# Editing a nanobody against a DUF4878 domain-containing protein from Comamonas

Target sequence: MISRRTCLALGLAAGLSACFGSGPEATVKGFYAAVAAGDTDKAIGFLALQSVSANEMIMVKGKVQMMVAAGKTQIDANGGLQDVQIVSQQEQGEAALRVQLQVTFKNGKTDTDNMNLVKEKDGWKIRL

Starting nanobody, numbered sequentially along the chain: QVQLVESGGGLVQAGGSLRLSCAASERGSVINSMGWFRQAPGKEREFVAAIGMIVGSTDYADSVKGRFTISRDNNKNTISLQMNSLKPEDTAVYYCAATTRFTTFYTLDSFDHWGQGTQVTVSS

The predicted pose of the binder on its target:
Amino acid sequence: MISRRTCLALGLAAGLSACFGSGPEATVKGFYAAVAAGDTDKAIGFLALQSVSANEMIMVKGKVQMMVAAGKTQIDANGGLQDVQIVSQQEQGEAALRVQLQVTFKNGKTDTDNMNLVKEKDGWKIRL
Amino acid sequence: QVQLVESGGGLVQAGGSLRLSCAASERGSVINSMGWFRQAPGKEREFVAAIGMIVGSTDYADSVKGRFTISRDNNKNTISLQMNSLKPEDTAVYYCAATTRFTTFYTLDSFDHWGQGTQVTVSS
């Protein structure tokens, strides 16, 4: 159940992506969903990489591929991804947030992650 | 399993410098971030500095900003902490830490692997 976002005036009608909106929660949920799917290109879209030089980008993308593969393996070992929720957030200036996440797996296990988010032109991104 | 080996601790006079190093070895895991914590006698272990191993973003405790610099080797899971302008209050056991989670700001519970620690003693 989506506990913190109003999906539309119509409630929870259209599935996960329609219910998340475009804010910080949509970013963290989208990132974890991409990791669970093993989809490196989609995962990269949620990361703040504007400052990475073209010279370094191939290496950074390779590291993200490894990170996504390891994350998918962990998620699969716990039966799959159940939910990702922001449990607290703190502004770090005008266009930056620190968020604490609760990640729940289908076997009932939970993990906590702490992420820095920055606002870019096309949405909130995870700062690695 | 991730194993962490620190080096570079020692005794130094106030105003001096030390450089700590930590090498991580891993099998079947990807280290996403590494960092340093410290624990003075009778006190809780506290965050010092951390660095992301994918892009290299850094974070520092307020008490060390401007004096300490964390860095990484781009090709290895090795980090260093350059500690300048040391004060007696910096005396502590310094622990290297690593995490395989997607964490990018850091508390004690963010890290799931720890080194044995290296003593730093700053005398006046």
């Amino acid at each position: 159940m989506i506990s913190r976002r109003t999906c539309l005036a119509l409630g929870l009608a259209a599935g996960l992506s329609a219910c998340f909106g475009s804010g910080p929660e949509a970013t963290v949920k989208g990132f974890y969903a991409a990791v669970a799917a093993g989809d490196t290109d989609k995962a990269i879209g949620f990361l703040a990489l504007q400052s990475v030089s073209a010279n370094e980008m191939i290496m950074v993308k390779g590291k993200v591929q490894m990170m996504v593969a390891a994350g998918k393996t962990q998620i699969d070992a716990n039966g799959g991804l159940q939910d990702v929720q922001i449990v607290s957030q703190q502004e770090q200036g005008e266009a930056a947030l620190r968020v604490q996440l609760q990640v729940t797996f289908k076997n009932g296990k939970t993990d906590t992650d702490n992420m820095n988010l920055v606002k870019e032109k096309d949405g909130w991104k995870i700062r690695l | 399993q991730v194993q962490l080996v620190e080096s570079g601790g020692g005794l130094v006079q106030a105003g001096g410098s030390l450089r700590l190093s930590c090498a991580a070895s891993e099998r079947g895991s990807v280290i996403n971030s590494m960092g340093w914590f410290r624990q003075a006698p009778g006190k809780e272990r506290e965050f010092v500095a951390a660095i992301g191993m994918i892009v290299g973003s850094t974070d520092y405790a307020d008490s060390v900003k401007g004096r300490f610099t964390i860095s990484r080797d781009n090709n290895k899971n090795t980090i260093s902490l350059q500690m300048n302008s040391l004060k007696p209050e910096d005396t502590a056991v310094y622990y290297c830490a690593a995490t395989t989670r997607f964490t990018t700001f850091y508390t004690l519970d963010s890290f799931d692997h720890w080194g044995q620690g290296t003593q730093v003693t700053v005398s006046s």

None of these binders was made or assayed, so every structure and outcome below is a prediction.

## S110T

The binder's S110, in CDR3, hydrogen-bonded to target N114. The threonine mutant underperformed in silico, and the starting design remained the parent sequence. T110 rested against N114 without the hydrogen bond, suggesting that its extra methyl group kept the hydroxyl from lining up.

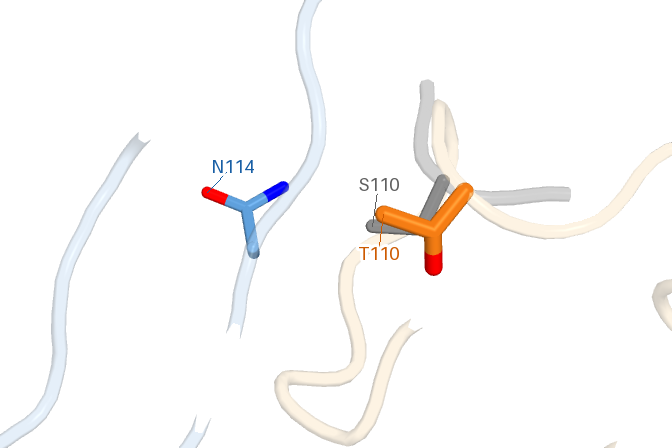
S110T beside target N114, with the old side chain gray, the new one orange and the target blue. Only one of the repeated predictions is pictured each time, with dashes for its possible hydrogen bonds; the description keeps to bonds found in a majority of the models.

## M53W, S57R, T104S and F111K

In CDR2, M53 hydrogen-bonded through its backbone to target K63, and S57 bonded to the backbone of target L128. In CDR3, T104 bonded to target N114 and N116 and touched L128, while F111 had no stable partner.

The calculation favored this mutant, which became the parent sequence. W53 kept its backbone bond and lay against target K63 and M66. R57 kept the L128 bond and leaned on target R127 despite their like charges. K111 formed a salt bridge with target D111, while S104 only grazed N114. The added packing and charge pairing may have helped, but no single edit can be credited.

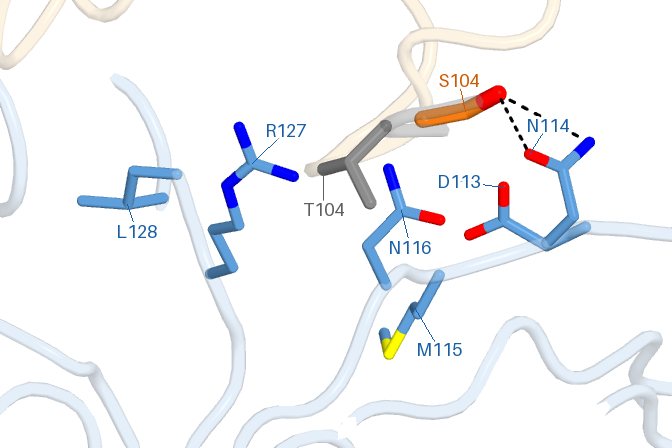
T104S among target residues including N114, N116 and L128.

## W53M, V55G, S104T and Y106L

The binder's W53 covered target K63 and M66, and V55 met target V60 and L128. S104 and Y106 brushed target N114 and R98, respectively.

The result was a large predicted loss, and the edits were dropped. M53 retained only the backbone bond, G55 hardly reached L128, T104 touched L128, and L106 had no lasting contact. Reduced nonpolar packing by CDR2 is a plausible cause, though the effects cannot be separated.

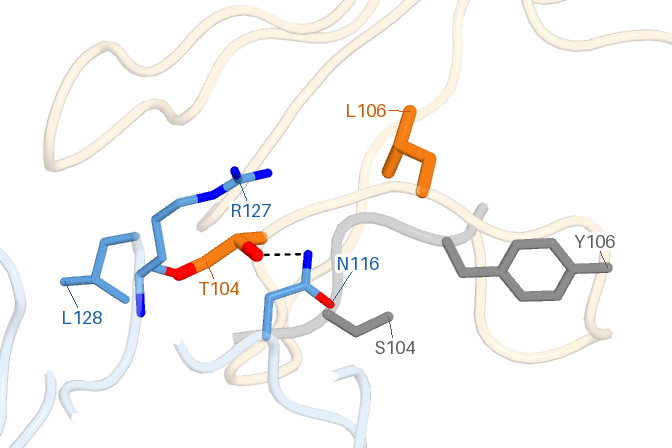
S104T and Y106L with target N116, R127 and L128, the old binder overlaid on the new pose.

## L108P

L108, in the binder's CDR3, made no stable contact with the target. Proline left the prediction essentially unchanged and was not adopted. It also stayed clear of the target, and the loop apparently tolerated its rigidity.

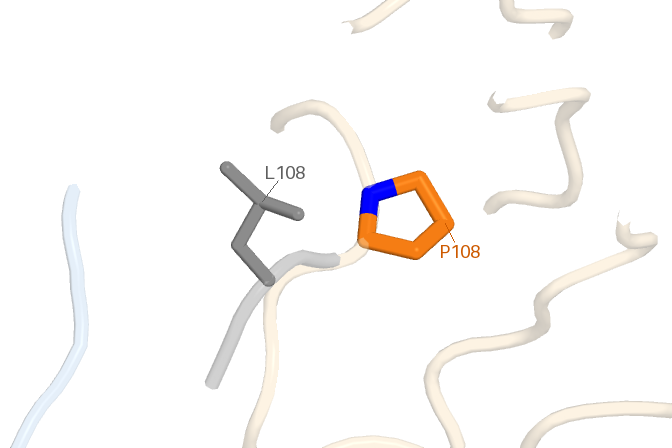
L108P, with the old binder overlaid on the new pose and no target residue near enough to draw.

## I54H

The binder's I54, in CDR2, nestled against target K63, V64, M67 and L128. Histidine was strongly disfavored by the calculation and was discarded. The mutant could not be placed reliably on the target, so its contacts are unknown. A polar ring probably suits this largely greasy patch poorly.

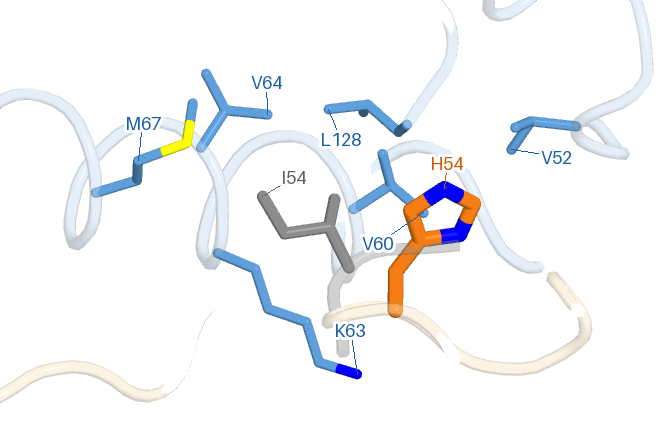
I54H overlaid on the earlier design's pose, near target K63, V64, M67 and L128.

## T58L

T58, in the binder's CDR2, had no persistent target partner. The leucine mutant performed about equally in silico, so the parent sequence stood. L58 found no partner either, leaving its added hydrophobic surface unused.

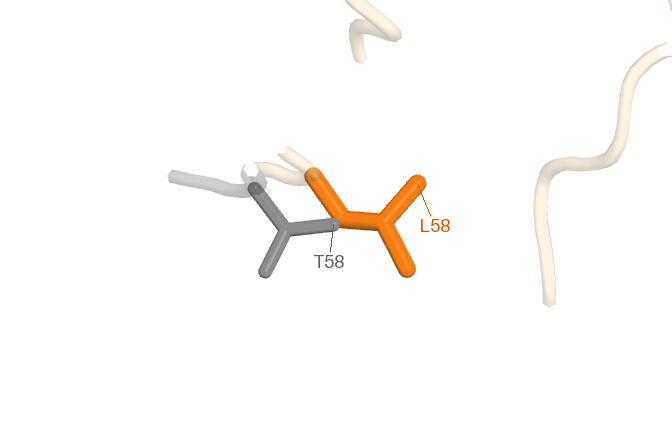
T58L, with no target residue near enough to draw.

## Y106S

The binder's Y106, in CDR3, only skimmed target R98. Serine brought a predicted gain and was carried forward. S106 hydrogen-bonded to R98, probably because its short side chain placed a hydroxyl where the long tyrosine could not. Elsewhere, CDR1 regained contact with target M66, M67 and A70, while binder I54 and V55 left target L128.

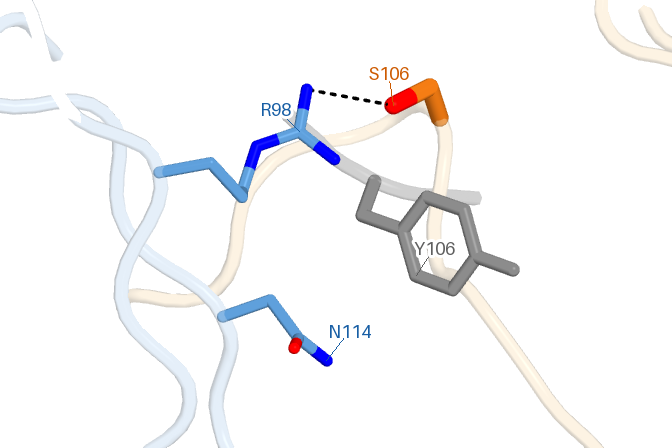
Y106S near target R98 and N114.

## R101D

In CDR3, R101 formed a salt bridge with target D113 and a hydrogen bond to the backbone of target T112. The aspartate mutant underperformed badly in silico and was set aside. D101 put a negative charge beside D113, the pose shifted, and binder F102 lost target Y32. Turning attraction into repulsion likely unsettled the interface.

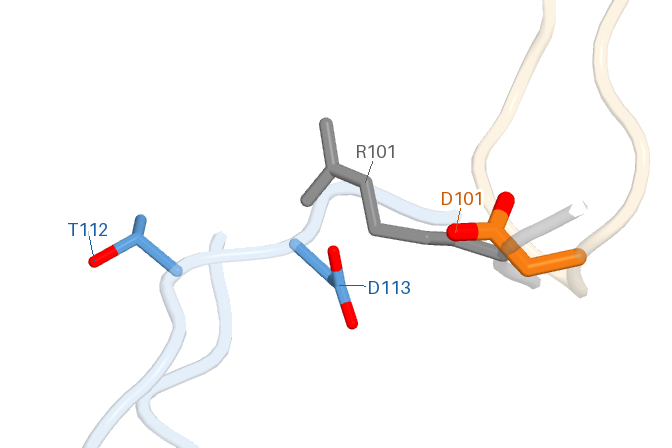
R101D beside target T112 and D113.

## R57Y

The binder's R57 bonded to the backbones of target A48 and L128 and lay against the positively charged target R127. This mutant outperformed the parent sequence in silico and replaced it. Y57 gave up the L128 bond, kept the A48 bond and the R127 contact, and added a hydrogen bond to target S51. A neutral ring probably supplied packing against the arginine without the repulsion.

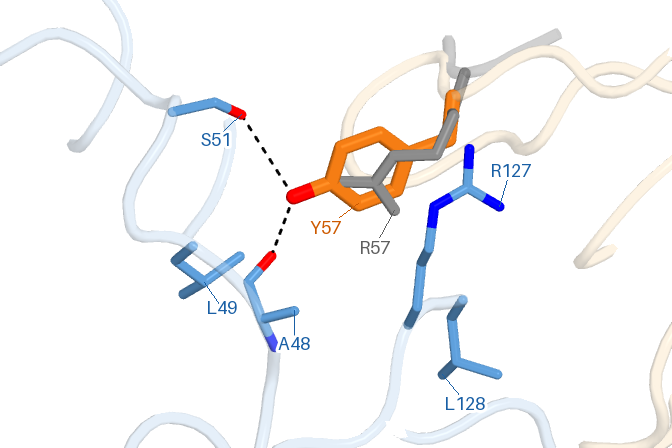
R57Y among target residues including A48, S51 and R127.

## F102L

F102, in the binder's CDR3, sat among target F31, Y32, V35, M67, M115 and L128. The calculation disfavored leucine, so phenylalanine stayed. L102 still reached F31, M67 and M115 but lost the rest. It was nonpolar, yet apparently too small to fill the pocket.

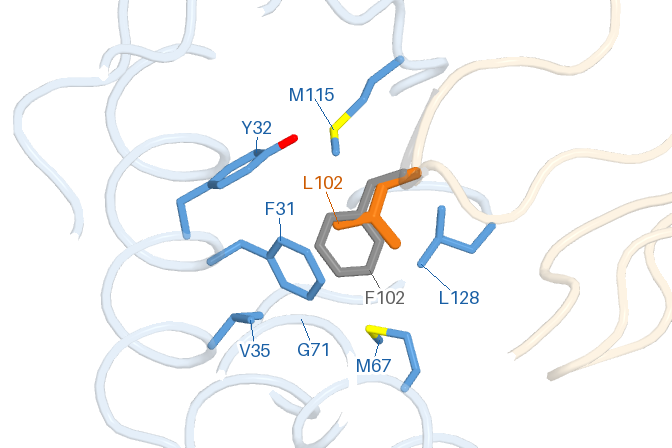
F102L among target residues including F31, Y32, V35, M67, M115 and L128.

## D59P

The binder's D59, in CDR2, formed a salt bridge with target R127. Proline gave a predicted loss and was not kept. P59 had no stable contact, and binder Y57 traded its bonds to target A48 and S51 for one to R127. Both the missing charge and the disturbed neighbor may have contributed.

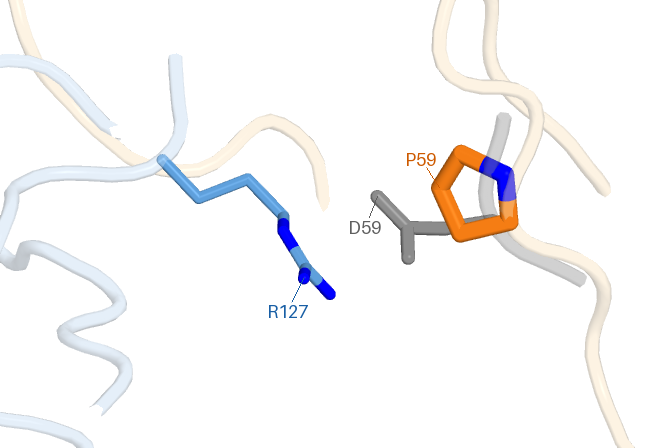
D59P beside target R127.

## I54Y

In the parent sequence, I54 touched target K63, V64 and M67. Tyrosine was heavily disfavored by the calculation, and isoleucine remained. Y54 lost V64 but reached target L47, L49 and L128, even bonding to the L128 backbone, while binder Y57 lost its bond to target S51. The added contacts do not explain the result. Together with histidine, it suggests that this site prefers a compact aliphatic side chain to a polar ring.

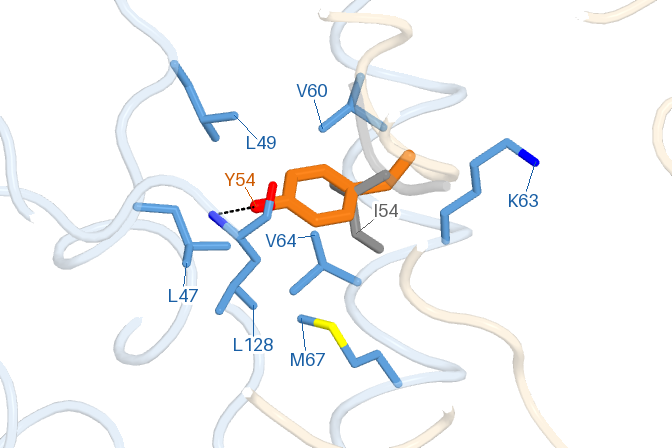
I54Y among target residues including L47, L49, K63, V64, M67 and L128.

## S104L

By now, the binder's S104 paired backbone to backbone with target N114 and hydrogen-bonded to target N116. Leucine produced a large predicted loss and was discarded. L104 abandoned those bonds for target F31 and M115, and the pose shifted, breaking the salt bridge between binder D59 and target R127. The bulky, greasy side chain seems to have drawn CDR3 off the target's strand.

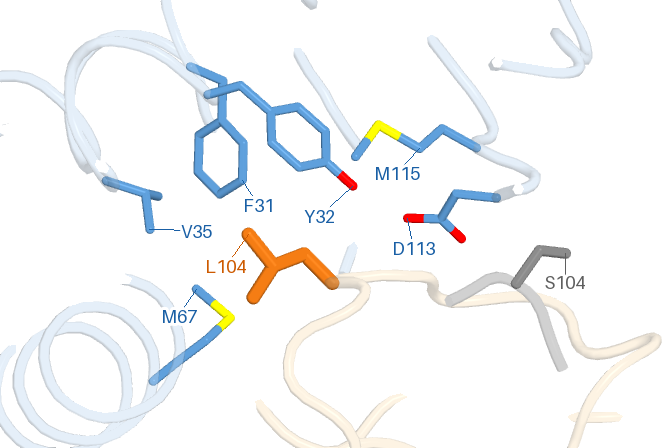
S104L near target F31, D113 and M115, the old binder overlaid on the new pose.

## N32I, T58R, F102L and S104P

N32, in CDR1, grazed target M67, and T58 now bonded through its backbone to target R127. F102 filled the pocket around target F31, and S104 bonded to target N114 and N116.

The mutant fell far below the parent sequence in silico, and none of its edits was kept. I32 met target M67 and L128, R58 had no stable partner, and L102 lost target Y32 and V35. P104 lay along the strand without hydrogen bonds, consistent with proline's lack of a backbone NH. F102L had been disfavored alone, but the share of each edit here is unknown.

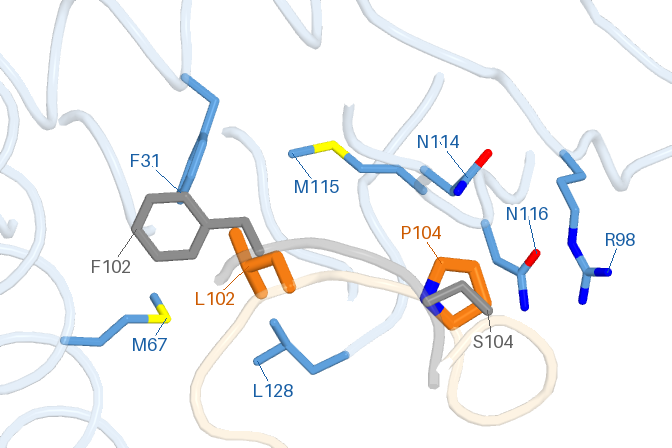
F102L and S104P among target residues including F31, M67, N114 and N116.

## Y57S

The binder's Y57 bonded to target S51 and the A48 backbone while resting on target R127. A return to the original serine was sharply disfavored by the calculation, so tyrosine stayed. S57 made only glancing contact with target R127 and L128. It was probably too short to reach the partners that tyrosine engaged.

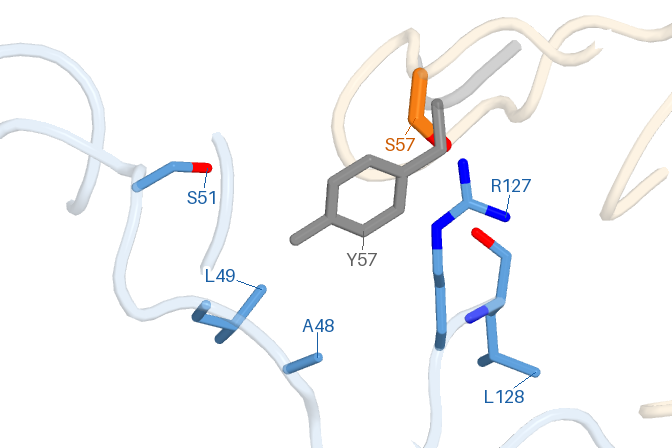
Y57S among target residues including A48, S51, R127 and L128.

## S106G

The binder's S106 hydrogen-bonded to target R98. The glycine mutant underperformed in silico and was not adopted. G106 merely brushed target R98 and N114, and binder S104 lost its bond to target N116. This suggests that serine had helped through its hydroxyl as well as its small size.

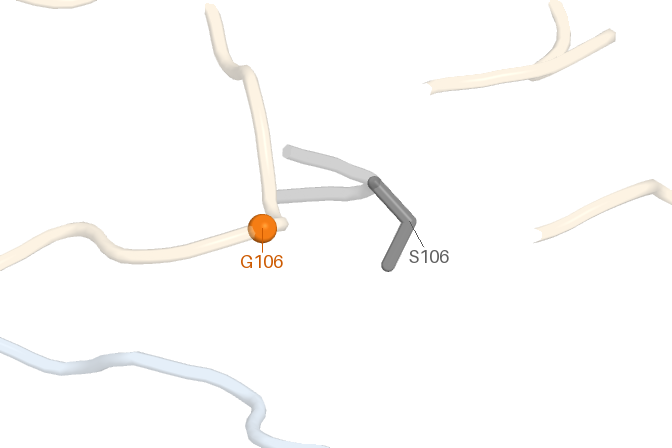
S106G, with the old binder overlaid on the new pose and no target residue near enough to draw.

## The final design

The best design was the R57Y mutant, which differed from the start by M53W, S57Y, T104S, Y106S and F111K. It far outperformed the starting nanobody in silico, and its interface was modelled with confidence.

Final sequence: QVQLVESGGGLVQAGGSLRLSCAASERGSVINSMGWFRQAPGKEREFVAAIGWIVGYTDYADSVKGRFTISRDNNKNTISLQMNSLKPEDTAVYYCAATTRFTSFSTLDSKDHWGQGTQVTVSS

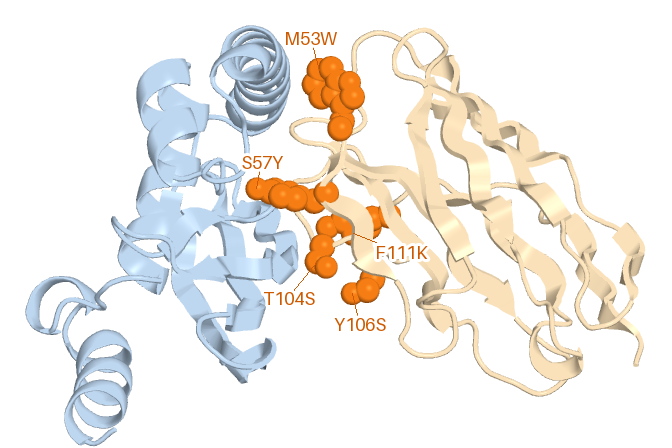
The final complex, with the target pale blue, the binder pale orange and the side chains that differ from the start as orange spheres.

## What this target wants from a binder

The predictions favor well-fitted nonpolar side chains against the target's helices. Binder F102 filled the pocket around target F31, Y32, V35 and M67, and binder I54 suited the patch at target K63, V64 and M67. Binder W53 covered target K63 and M66, though it was never tested alone.

Along the target's strands, the predictions favor polar partners: a positive residue at binder position 101 for target D113, and small hydroxyl-bearing residues at 104 and 106 for target N114, N116 and R98. Binder K111 paired with target D111, but its separate value is unknown. Near target R127, they favor tyrosine at binder position 57, long enough to reach target A48 and S51, and aspartate at 59.

They argue against polar rings at binder position 54, a negative charge at 101, leucine at 104, proline at 59, and smaller side chains at 57 or 102. Single edits at binder positions 58 and 108, whose side chains had no stable target partner, made little predicted difference.